# Side-chain edits in a minibinder against a response regulatory domain

The target is a response regulatory domain-containing protein from Candidatus Aeolococcaceae.

Target sequence: MTDVDNSPILVVEDDDLVRSFLCRALAGIYADVDACATGKDALRAVDARRFGAILLDGLLPDTHGIELAKQLIVHPKATRSGICFVSGSLRHPLVMRDGVSALPKPLRLRELLEAVGLLISWSKDTASAPAARLAALNVLSAGLLVT

The site spans two helical stretches of the target, one carrying Phe21, Arg24, Ala25, Gly28 and Ile29, the other Leu109, Arg110, Leu113 and Glu114, along with nearby loops. The binder has 70 residues and meets this site through two helices.

Starting binder sequence: MTAAEIWDRQFDLFIRLFRIKLRNLNEIARIRASGSGSEDSARRIARFRRRIEILDDRLEVILNYLVANQ

The two are predicted to dock like this:
């Protein structure tokens, strides 16, 4: 990596303050940070271009983050997109497996930046079969569904 | 300077230092991927590790401030 990391990042978060915090933190490291507030807009964004990492709130106004993640894992343009959930039901970060990870709310800046860095590295170097990624998601979902 | 302005400056500094830490980690990874086990490679990795240690100490101080003040 030479200078600014050009991997595009998508933030999917309906809370204006959380979305602004995520975008501000990430924009200091990554040149291309995009954001939206709904699952429908996230799917539209992924249809339009590829992302190295996608941060998902666990609950969105039009869908659950887990259901959106299932769609993304099998989406032709998102097979290499790392996924990080941001959830109020977690107490500790969940370590990335097959490009799927999670962070608790309230967000801790160091944990956020470390998690995204691992997802971007994964997106550049590693491919995981959709079945392995869905299995990783199922493990994470047990912790994410407790609200 | 106001408390809010100080906090914002510390937040931006944290992000900038973290970016520098990532650059150092990437350089270590690049040297290891080259497959060289030379003394020169080991000295270069050690130099990057010392810079990361200094950065981590500074990042911890800034993070404690950011948490305590918001």
């Amino acid at each position: 990596m030479t200078d600014v990391d050009n991997s595009p990042i998508l933030v999917v978060e309906d809370d204006d303050l959380v979305r602004s915090f995520l975008c501000r933190a990430l924009a200091g490291i990554y040149a291309d940070v995009d954001a939206c507030a709904t699952g429908k807009d996230a799917l539209r964004a992924v249809d339009a271009r590829r992302f190295g990492a996608i941060l998902l709130d666990g609950l969105l106004p039009d869908t659950h983050g887990i259901e959106l993640a299932k769609q993304l894992i099998v989406h032709p343009k998102a097979t290499r997109s790392g996924i990080c959930f941001v959830s109020g039901s977690l107490r500790h970060p969940l370590v990335m497996r097959d490009g799927v990870s999670a962070l608790p709310k309230p967000l801790r800046l160091r944990e956020l930046l470390e998690a995204v860095g691992l997802l971007i590295s994964w997106s550049k170097d590693t491919a995981s079969a959709p079945a392995a990624r869905l299995a990783a998601l199922n493990v994470l979902s047990a912790g994410l569904l407790v609200t | 300077m106001t408390a809010a302005e100080i906090w914002d400056r510390q937040f931006d500094l944290f992000i900038r230092l973290f970016r520098i830490k990532l650059r150092n980690l990437n350089e270590i990874a690049r040297i290891r991927a080259s497959g060289s086990g030379s003394e020169d490679s080991a000295r270069r990795i050690a130099r990057f590790r010392r810079r990361i240690e200094i950065l981590d100490d500074r990042l911890e101080v800034i993070l404690n401030y950011l948490v305590a003040n918001q």

All structures and outcomes here are model predictions, untested by experiment. Each candidate is made from the best design so far and compared with it. Edited residues always belong to the binder.

## The first helix and its neighbors

The first candidate, Asp8 to Gln with Phe18 to Asp, is predicted to bind far less potently. No reliable pose emerges. Asp8 forms a salt bridge with target Arg24, which neutral Gln cannot do. Phe18 lies against target Leu113 and Glu114, where Asp would put a negative charge beside both a nonpolar side chain and another acid.

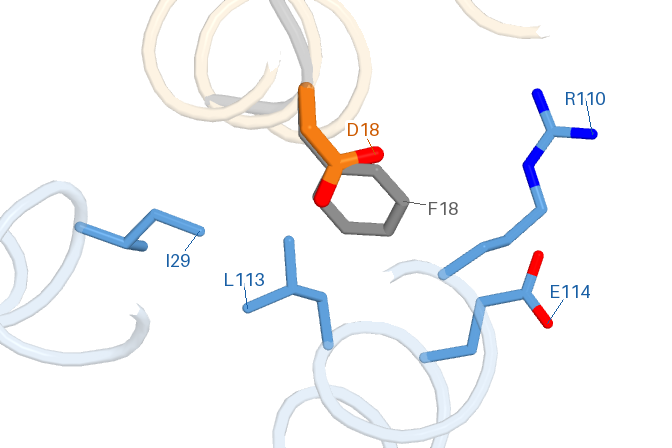
Phe18 to Asp, overlaid on the earlier pose near target Ile29, Arg110, Leu113 and Glu114, with old side chains gray, new ones orange and target residues blue. Each close-up shows one of several predicted models, with close polar atoms joined by dashes; the text follows the consensus of the predictions, so the two can differ.

For predicted binding, Phe11 to Tyr, Phe18 to Trp and Leu66 to Ile are together beneficial, and become part of the best design so far. The larger Trp18 ring keeps target Leu113 and Glu114 and also reaches Ile29 and Arg110. That may offset losses elsewhere: Tyr11 gives up target Phe21 and Ala25, binder Asp12 loses its salt bridge to target Arg24, and Ile66 makes no lasting contact.

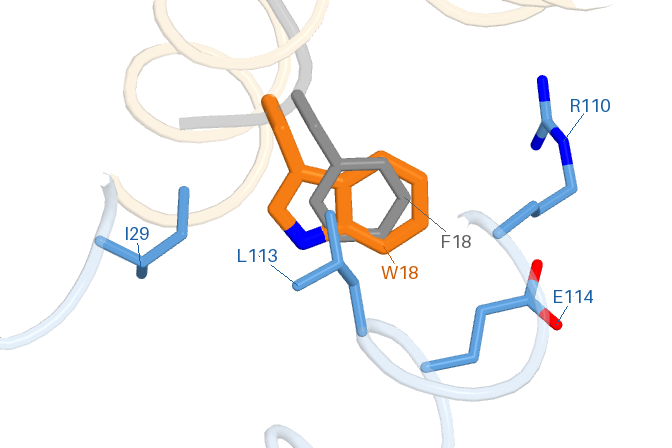
Phe18 to Trp, with target Ile29, Arg110, Leu113 and Glu114.

Tyr11 to Leu with Arg19 to Lys amounts to a large downgrade in modelled binding. The smaller Leu11 touches target Phe21 and Arg24 but no longer Leu109. Lys19 stays against target Ile29 but lacks arginine's hydrogen bond to the Gly28 backbone. Renewed pairing of binder Asp12 with target Arg24 apparently cannot compensate.

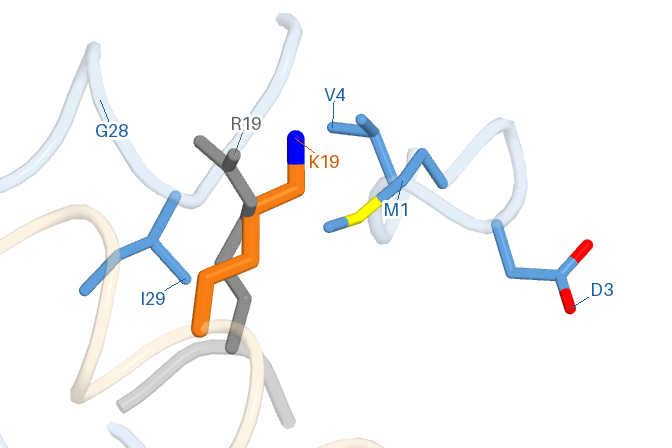
Arg19 to Lys, with target Asp3, Val4, Gly28 and Ile29.

If Tyr11 to Phe, Trp18 to Tyr and Val67 to Tyr are made, binding is expected to be poorer. Phe11 recovers target Phe21 and Ala25, while Tyr67 reaches target Arg108 and hydrogen-bonds to the Leu109 backbone. However, Tyr18 lets go of target Arg110 and Glu114, and binder Arg19 loses its backbone hydrogen bond. These mixed changes do not single out a cause.

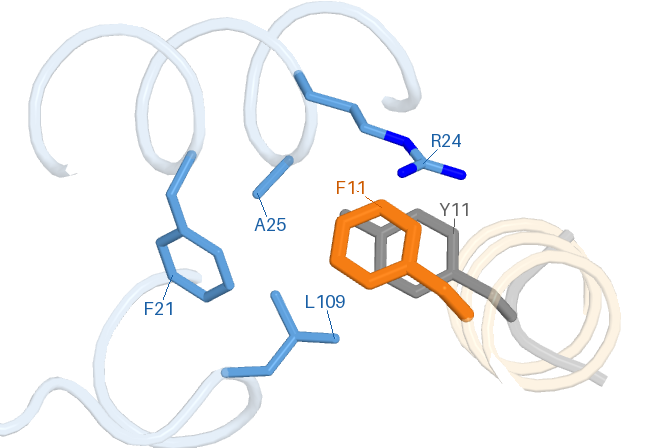
Tyr11 to Phe, with target Phe21, Arg24, Ala25 and Leu109.

For Asp8 to Asn with Tyr11 to Phe, the computed verdict is neutral, and neither edit is kept. Asn8 replaces the salt bridge to target Arg24 with a hydrogen bond, while binder Asp12 resumes pairing with that arginine. Phe11 again packs more broadly, but binder Arg19 loses its bond to target Gly28. Gains and losses seem to cancel.

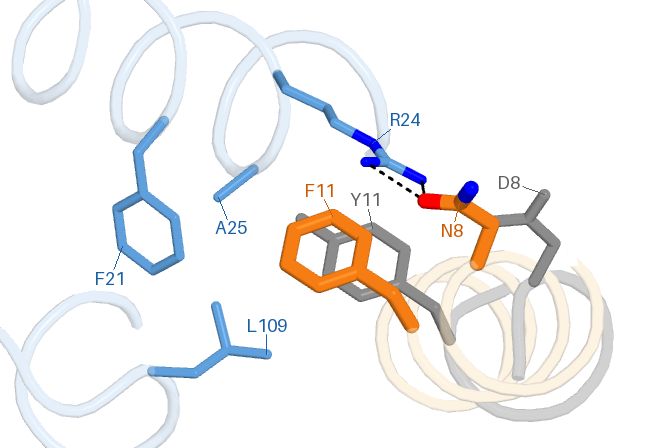
Tyr11 to Phe and Asp8 to Asn, with target Phe21, Arg24, Ala25 and Leu109.

Combining Tyr11 to Phe, Phe14 to His and Ser34 to Ala sharply decreases predicted affinity. The binder has no dependable placement. Phe11 is tolerated in the previous candidate and Ser34 makes no steady target contact, so suspicion falls on His14, a polar ring replacing one that rests on target Leu109 and Leu113.

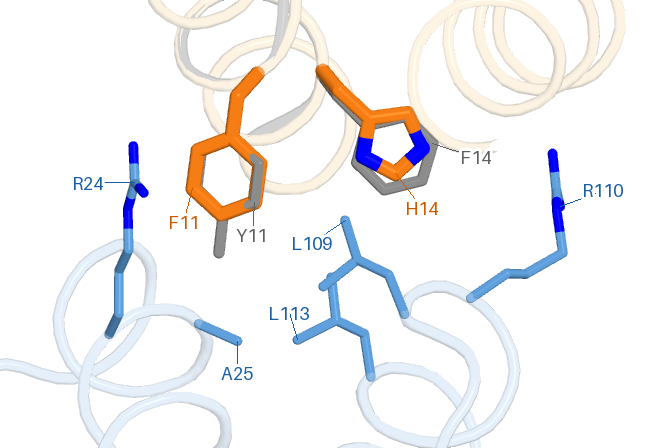
Tyr11 to Phe and Phe14 to His, overlaid on the earlier pose near target Arg24, Ala25, Leu109, Arg110 and Leu113.

Tyr11 to Asn, Trp18 to Tyr and Leu22 to Phe may, by prediction, render the binder far less potent. The pose is unresolved. Small, polar Asn11 probably cannot replace a ring lying against target Arg24 and Leu109. Position 18 also shrinks, and Phe22 adds bulk where leucine only grazes target Ile29 and Tyr30.

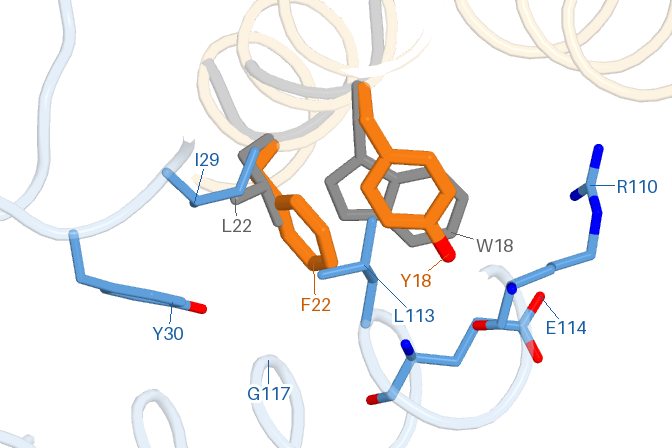
Trp18 to Tyr and Leu22 to Phe, overlaid on the earlier pose near target Ile29, Tyr30, Arg110, Leu113 and Glu114.

For modelled binding, Trp18 to Tyr with Gly37 to Thr is very harmful. No convincing complex forms. Tyrosine offers less surface than the tryptophan spanning target Ile29 to Leu113. Gly37 sits in a binder loop with no steady target contact, where branched threonine could strain the turn. Contacts alone do not settle the cause.

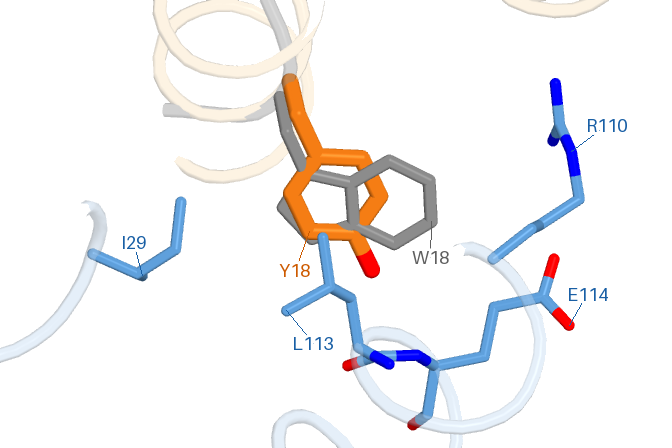
Trp18 to Tyr, overlaid on the earlier pose near target Ile29, Arg110, Leu113 and Glu114.

## The surface around target Arg110

Phe14 to Met with Glu60 to Asp counts as a large downgrade to predicted binding. The model cannot place this candidate with confidence. Flexible methionine replaces the flat ring on target Leu109 and Leu113. Asp60, on the second helix, keeps its charge but may be too short for glutamate's salt bridge to target Arg110.

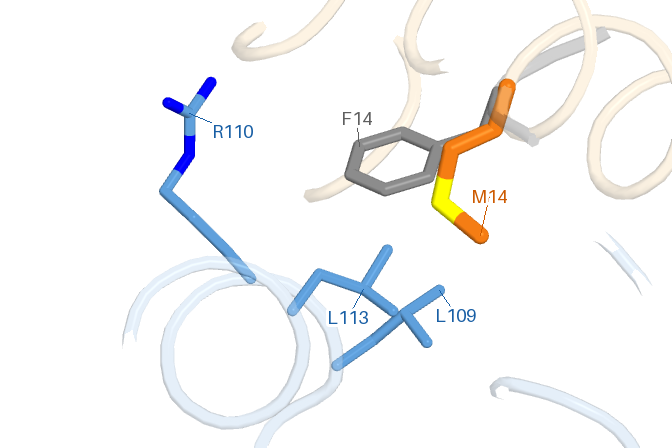
Phe14 to Met, overlaid on the earlier pose near target Leu109, Arg110 and Leu113.

If Arg30 to Glu and Glu60 to Gln are made, binding is expected to be far poorer. Again the pose is uncertain. Gln60 has glutamate's length without the charge that pairs with target Arg110. Binder Arg30 has no lasting target contact, though reversing its charge could disturb the binder itself.

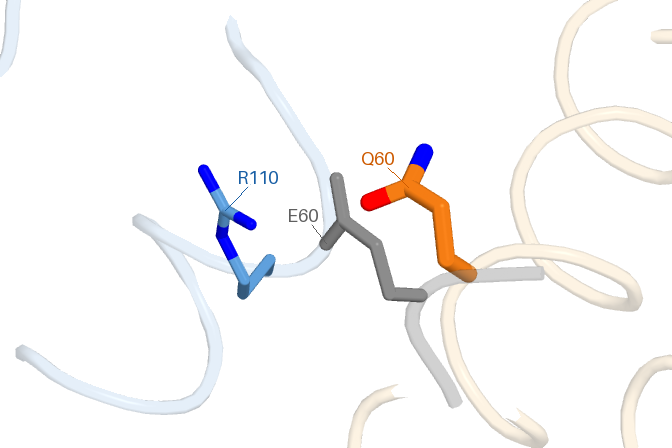
Glu60 to Gln, with target Arg110.

For Leu59 to Gln with Glu60 to Leu, the computed call is strongly unfavorable. No trustworthy pose results. Leu59 only brushes target Arg110, whereas nonpolar Leu60 removes the charge partner of that arginine. Swapping polar and nonpolar neighbors might also upset packing between the binder's helices.

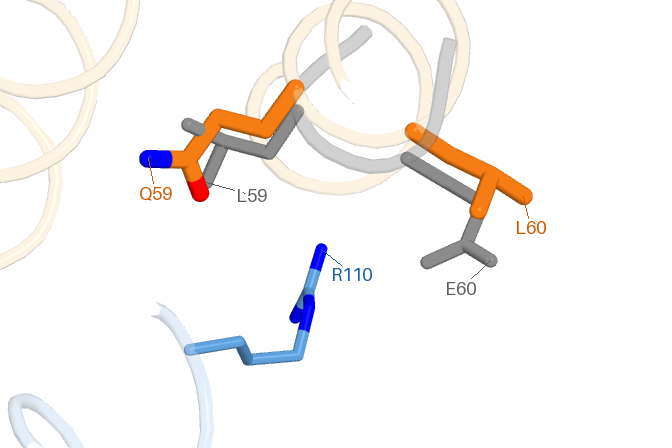
Glu60 to Leu and Leu59 to Gln, overlaid on the earlier pose near target Arg110.

Making Trp18 to Tyr with Leu63 to Gly greatly increases predicted affinity, and this candidate becomes the best design so far. Both sites lose contact: Tyr18 keeps only target Leu113, and Gly63 gives up leucine's packing on target Arg110, merely grazing Arg108. Elsewhere, binder Trp7 gains target Phe21, and binder Asp8 and Tyr11 gain backbone hydrogen bonds involving target Arg24 and Phe21, respectively. Since Tyr18 has previously appeared only in poorer candidates, removing the Leu63 side chain plausibly lets the binder settle differently.

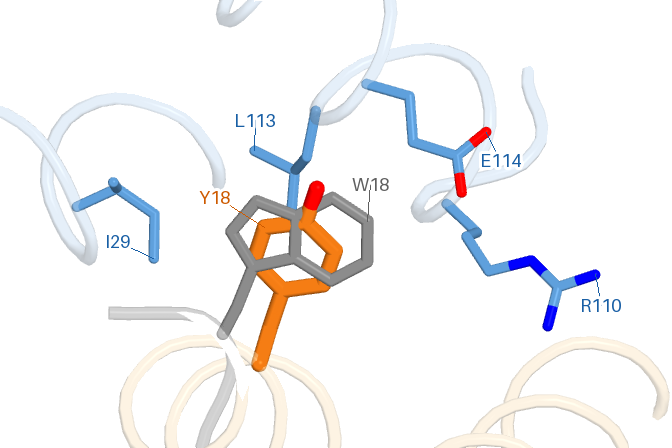
Trp18 to Tyr, with target Ile29, Arg110, Leu113 and Glu114.

## The center and edges of the interface

Tyr11 to Phe with Val67 to Tyr is predicted to make the binder more potent, and both edits are carried forward. Phe11 gives up hydrogen bonds to the target's Phe21 and Ala25 backbone but keeps the same packing. Where Val67 touches only target Arg108, the longer Tyr67 also covers Pro106 and Leu107. Binder Phe14 and Tyr18 gain target Leu113 and Ile29, respectively.

This sequence differs from the poorer fourth candidate only in having Gly63 instead of Leu63. That comparison isolates glycine as a predicted benefit in this setting.

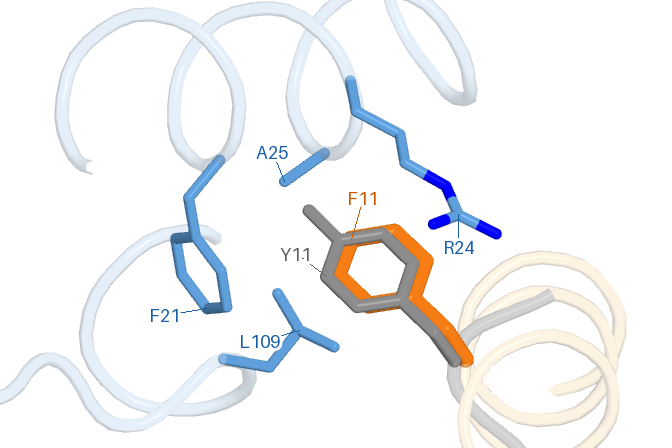
Tyr11 to Phe, with target Phe21, Arg24, Ala25 and Leu109.

For computed binding, Asp8 to Phe with Arg23 to Ser is inconsequential, and the best design so far stands. Phe8 rests against target Arg24 in place of the salt bridge and backbone hydrogen bond, suggesting that a ring can substitute for an acid there. Neither residue at binder position 23 holds the target, and binder Tyr18 loses target Ile29.

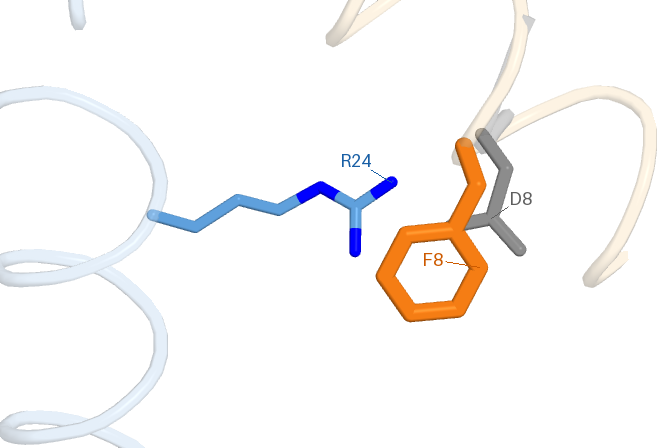
Asp8 to Phe, with target Arg24.

Phe14 to Asn, Ile15 to Pro and Ile66 to Thr add up to a large predicted downgrade. The model finds no credible pose. Phe14 and Ile66 both pack against target Leu109, and both become smaller and polar. Ile15 fits against the small target residues Ala25 and Gly28, and proline there probably distorts the binder's first helix.

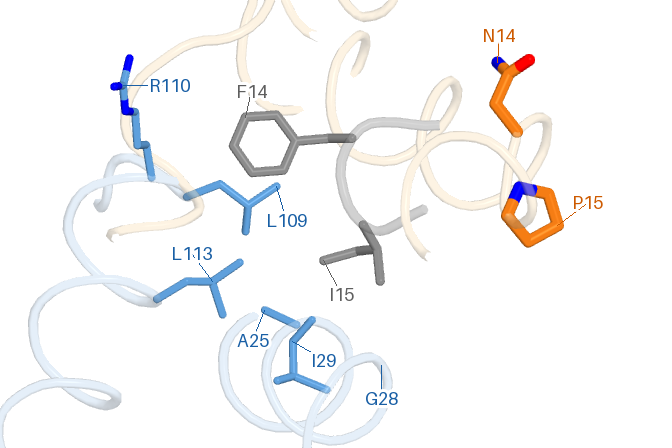
Ile15 to Pro and Phe14 to Asn, overlaid on the earlier pose near target Ala25, Gly28, Ile29, Leu109, Arg110 and Leu113.

If Trp7 to Tyr and Lys21 to Leu are made, predicted binding is comparable, and neither is adopted. Tyr7 only skims target Phe21 and Arg24, where tryptophan packs against Phe21. Binder Leu21 loses lysine's salt bridge to target Glu114 but also its like-charge approach to target Arg110, possibly an even trade. Binder Tyr18 gains contact with that arginine.

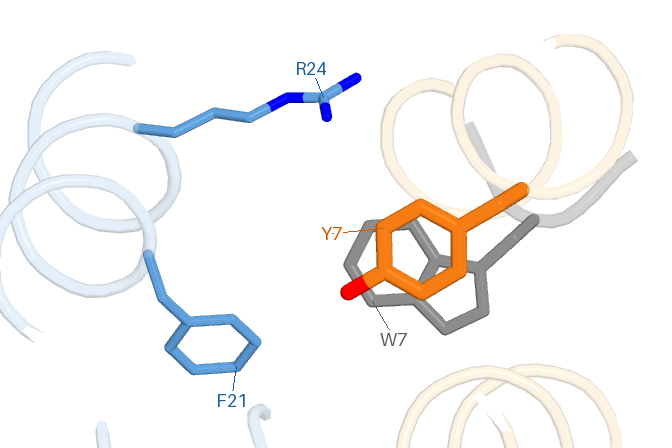
Trp7 to Tyr, with target Phe21 and Arg24.

## The complete interface

The best design overall is the thirteenth candidate, predicted to bind far better than the start and in a confident pose. It carries Phe18 to Tyr, Leu63 to Gly, Leu66 to Ile and Val67 to Tyr, with position 11 back at Phe.

Final binder sequence: MTAAEIWDRQFDLFIRLYRIKLRNLNEIARIRASGSGSEDSARRIARFRRRIEILDDRLEVIGNYIYANQ

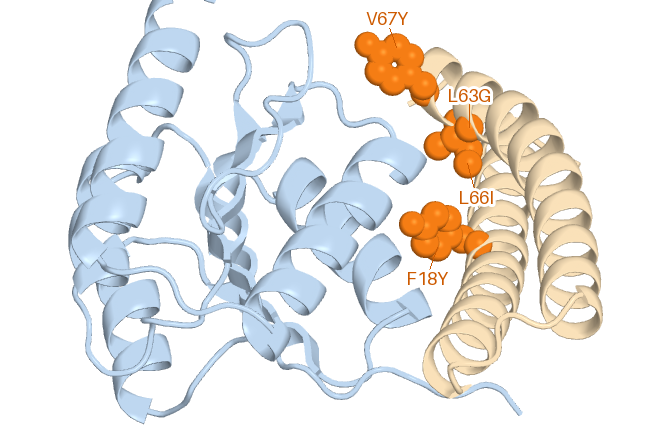
The whole final complex, with the target pale blue, the binder pale orange and side chains that differ from the start as orange spheres.

The predictions favor a nonpolar, largely aromatic face on the binder's first helix. Phe11 covers target Phe21, Arg24, Ala25 and Leu109, while Phe14 covers Leu109, Arg110 and Leu113. Ile15 fits over target Ala25 and Gly28, and an aromatic residue at 18 spans target Ile29 and Leu113. Binder Arg19 adds a hydrogen bond to the target's Gly28 backbone.

On the second helix, the predictions favor Gly63 over leucine, alongside Ile66 against target Leu109 and Tyr67 along the target loop from Pro106 to Arg108. Binder acids meet the target's arginines: Asp8 and Asp12 at Arg24, and Asp56 at Arg110. Glu60 pairs with Arg110 in earlier designs, and every candidate replacing it fares far worse, though always with another edit.

Binder positions 7, 8, 21 and 23 appear more tolerant. The changes to avoid, each seen only in combination, are non-aromatic residues at 11, 14 or 18, histidine at 14 and proline within the first helix.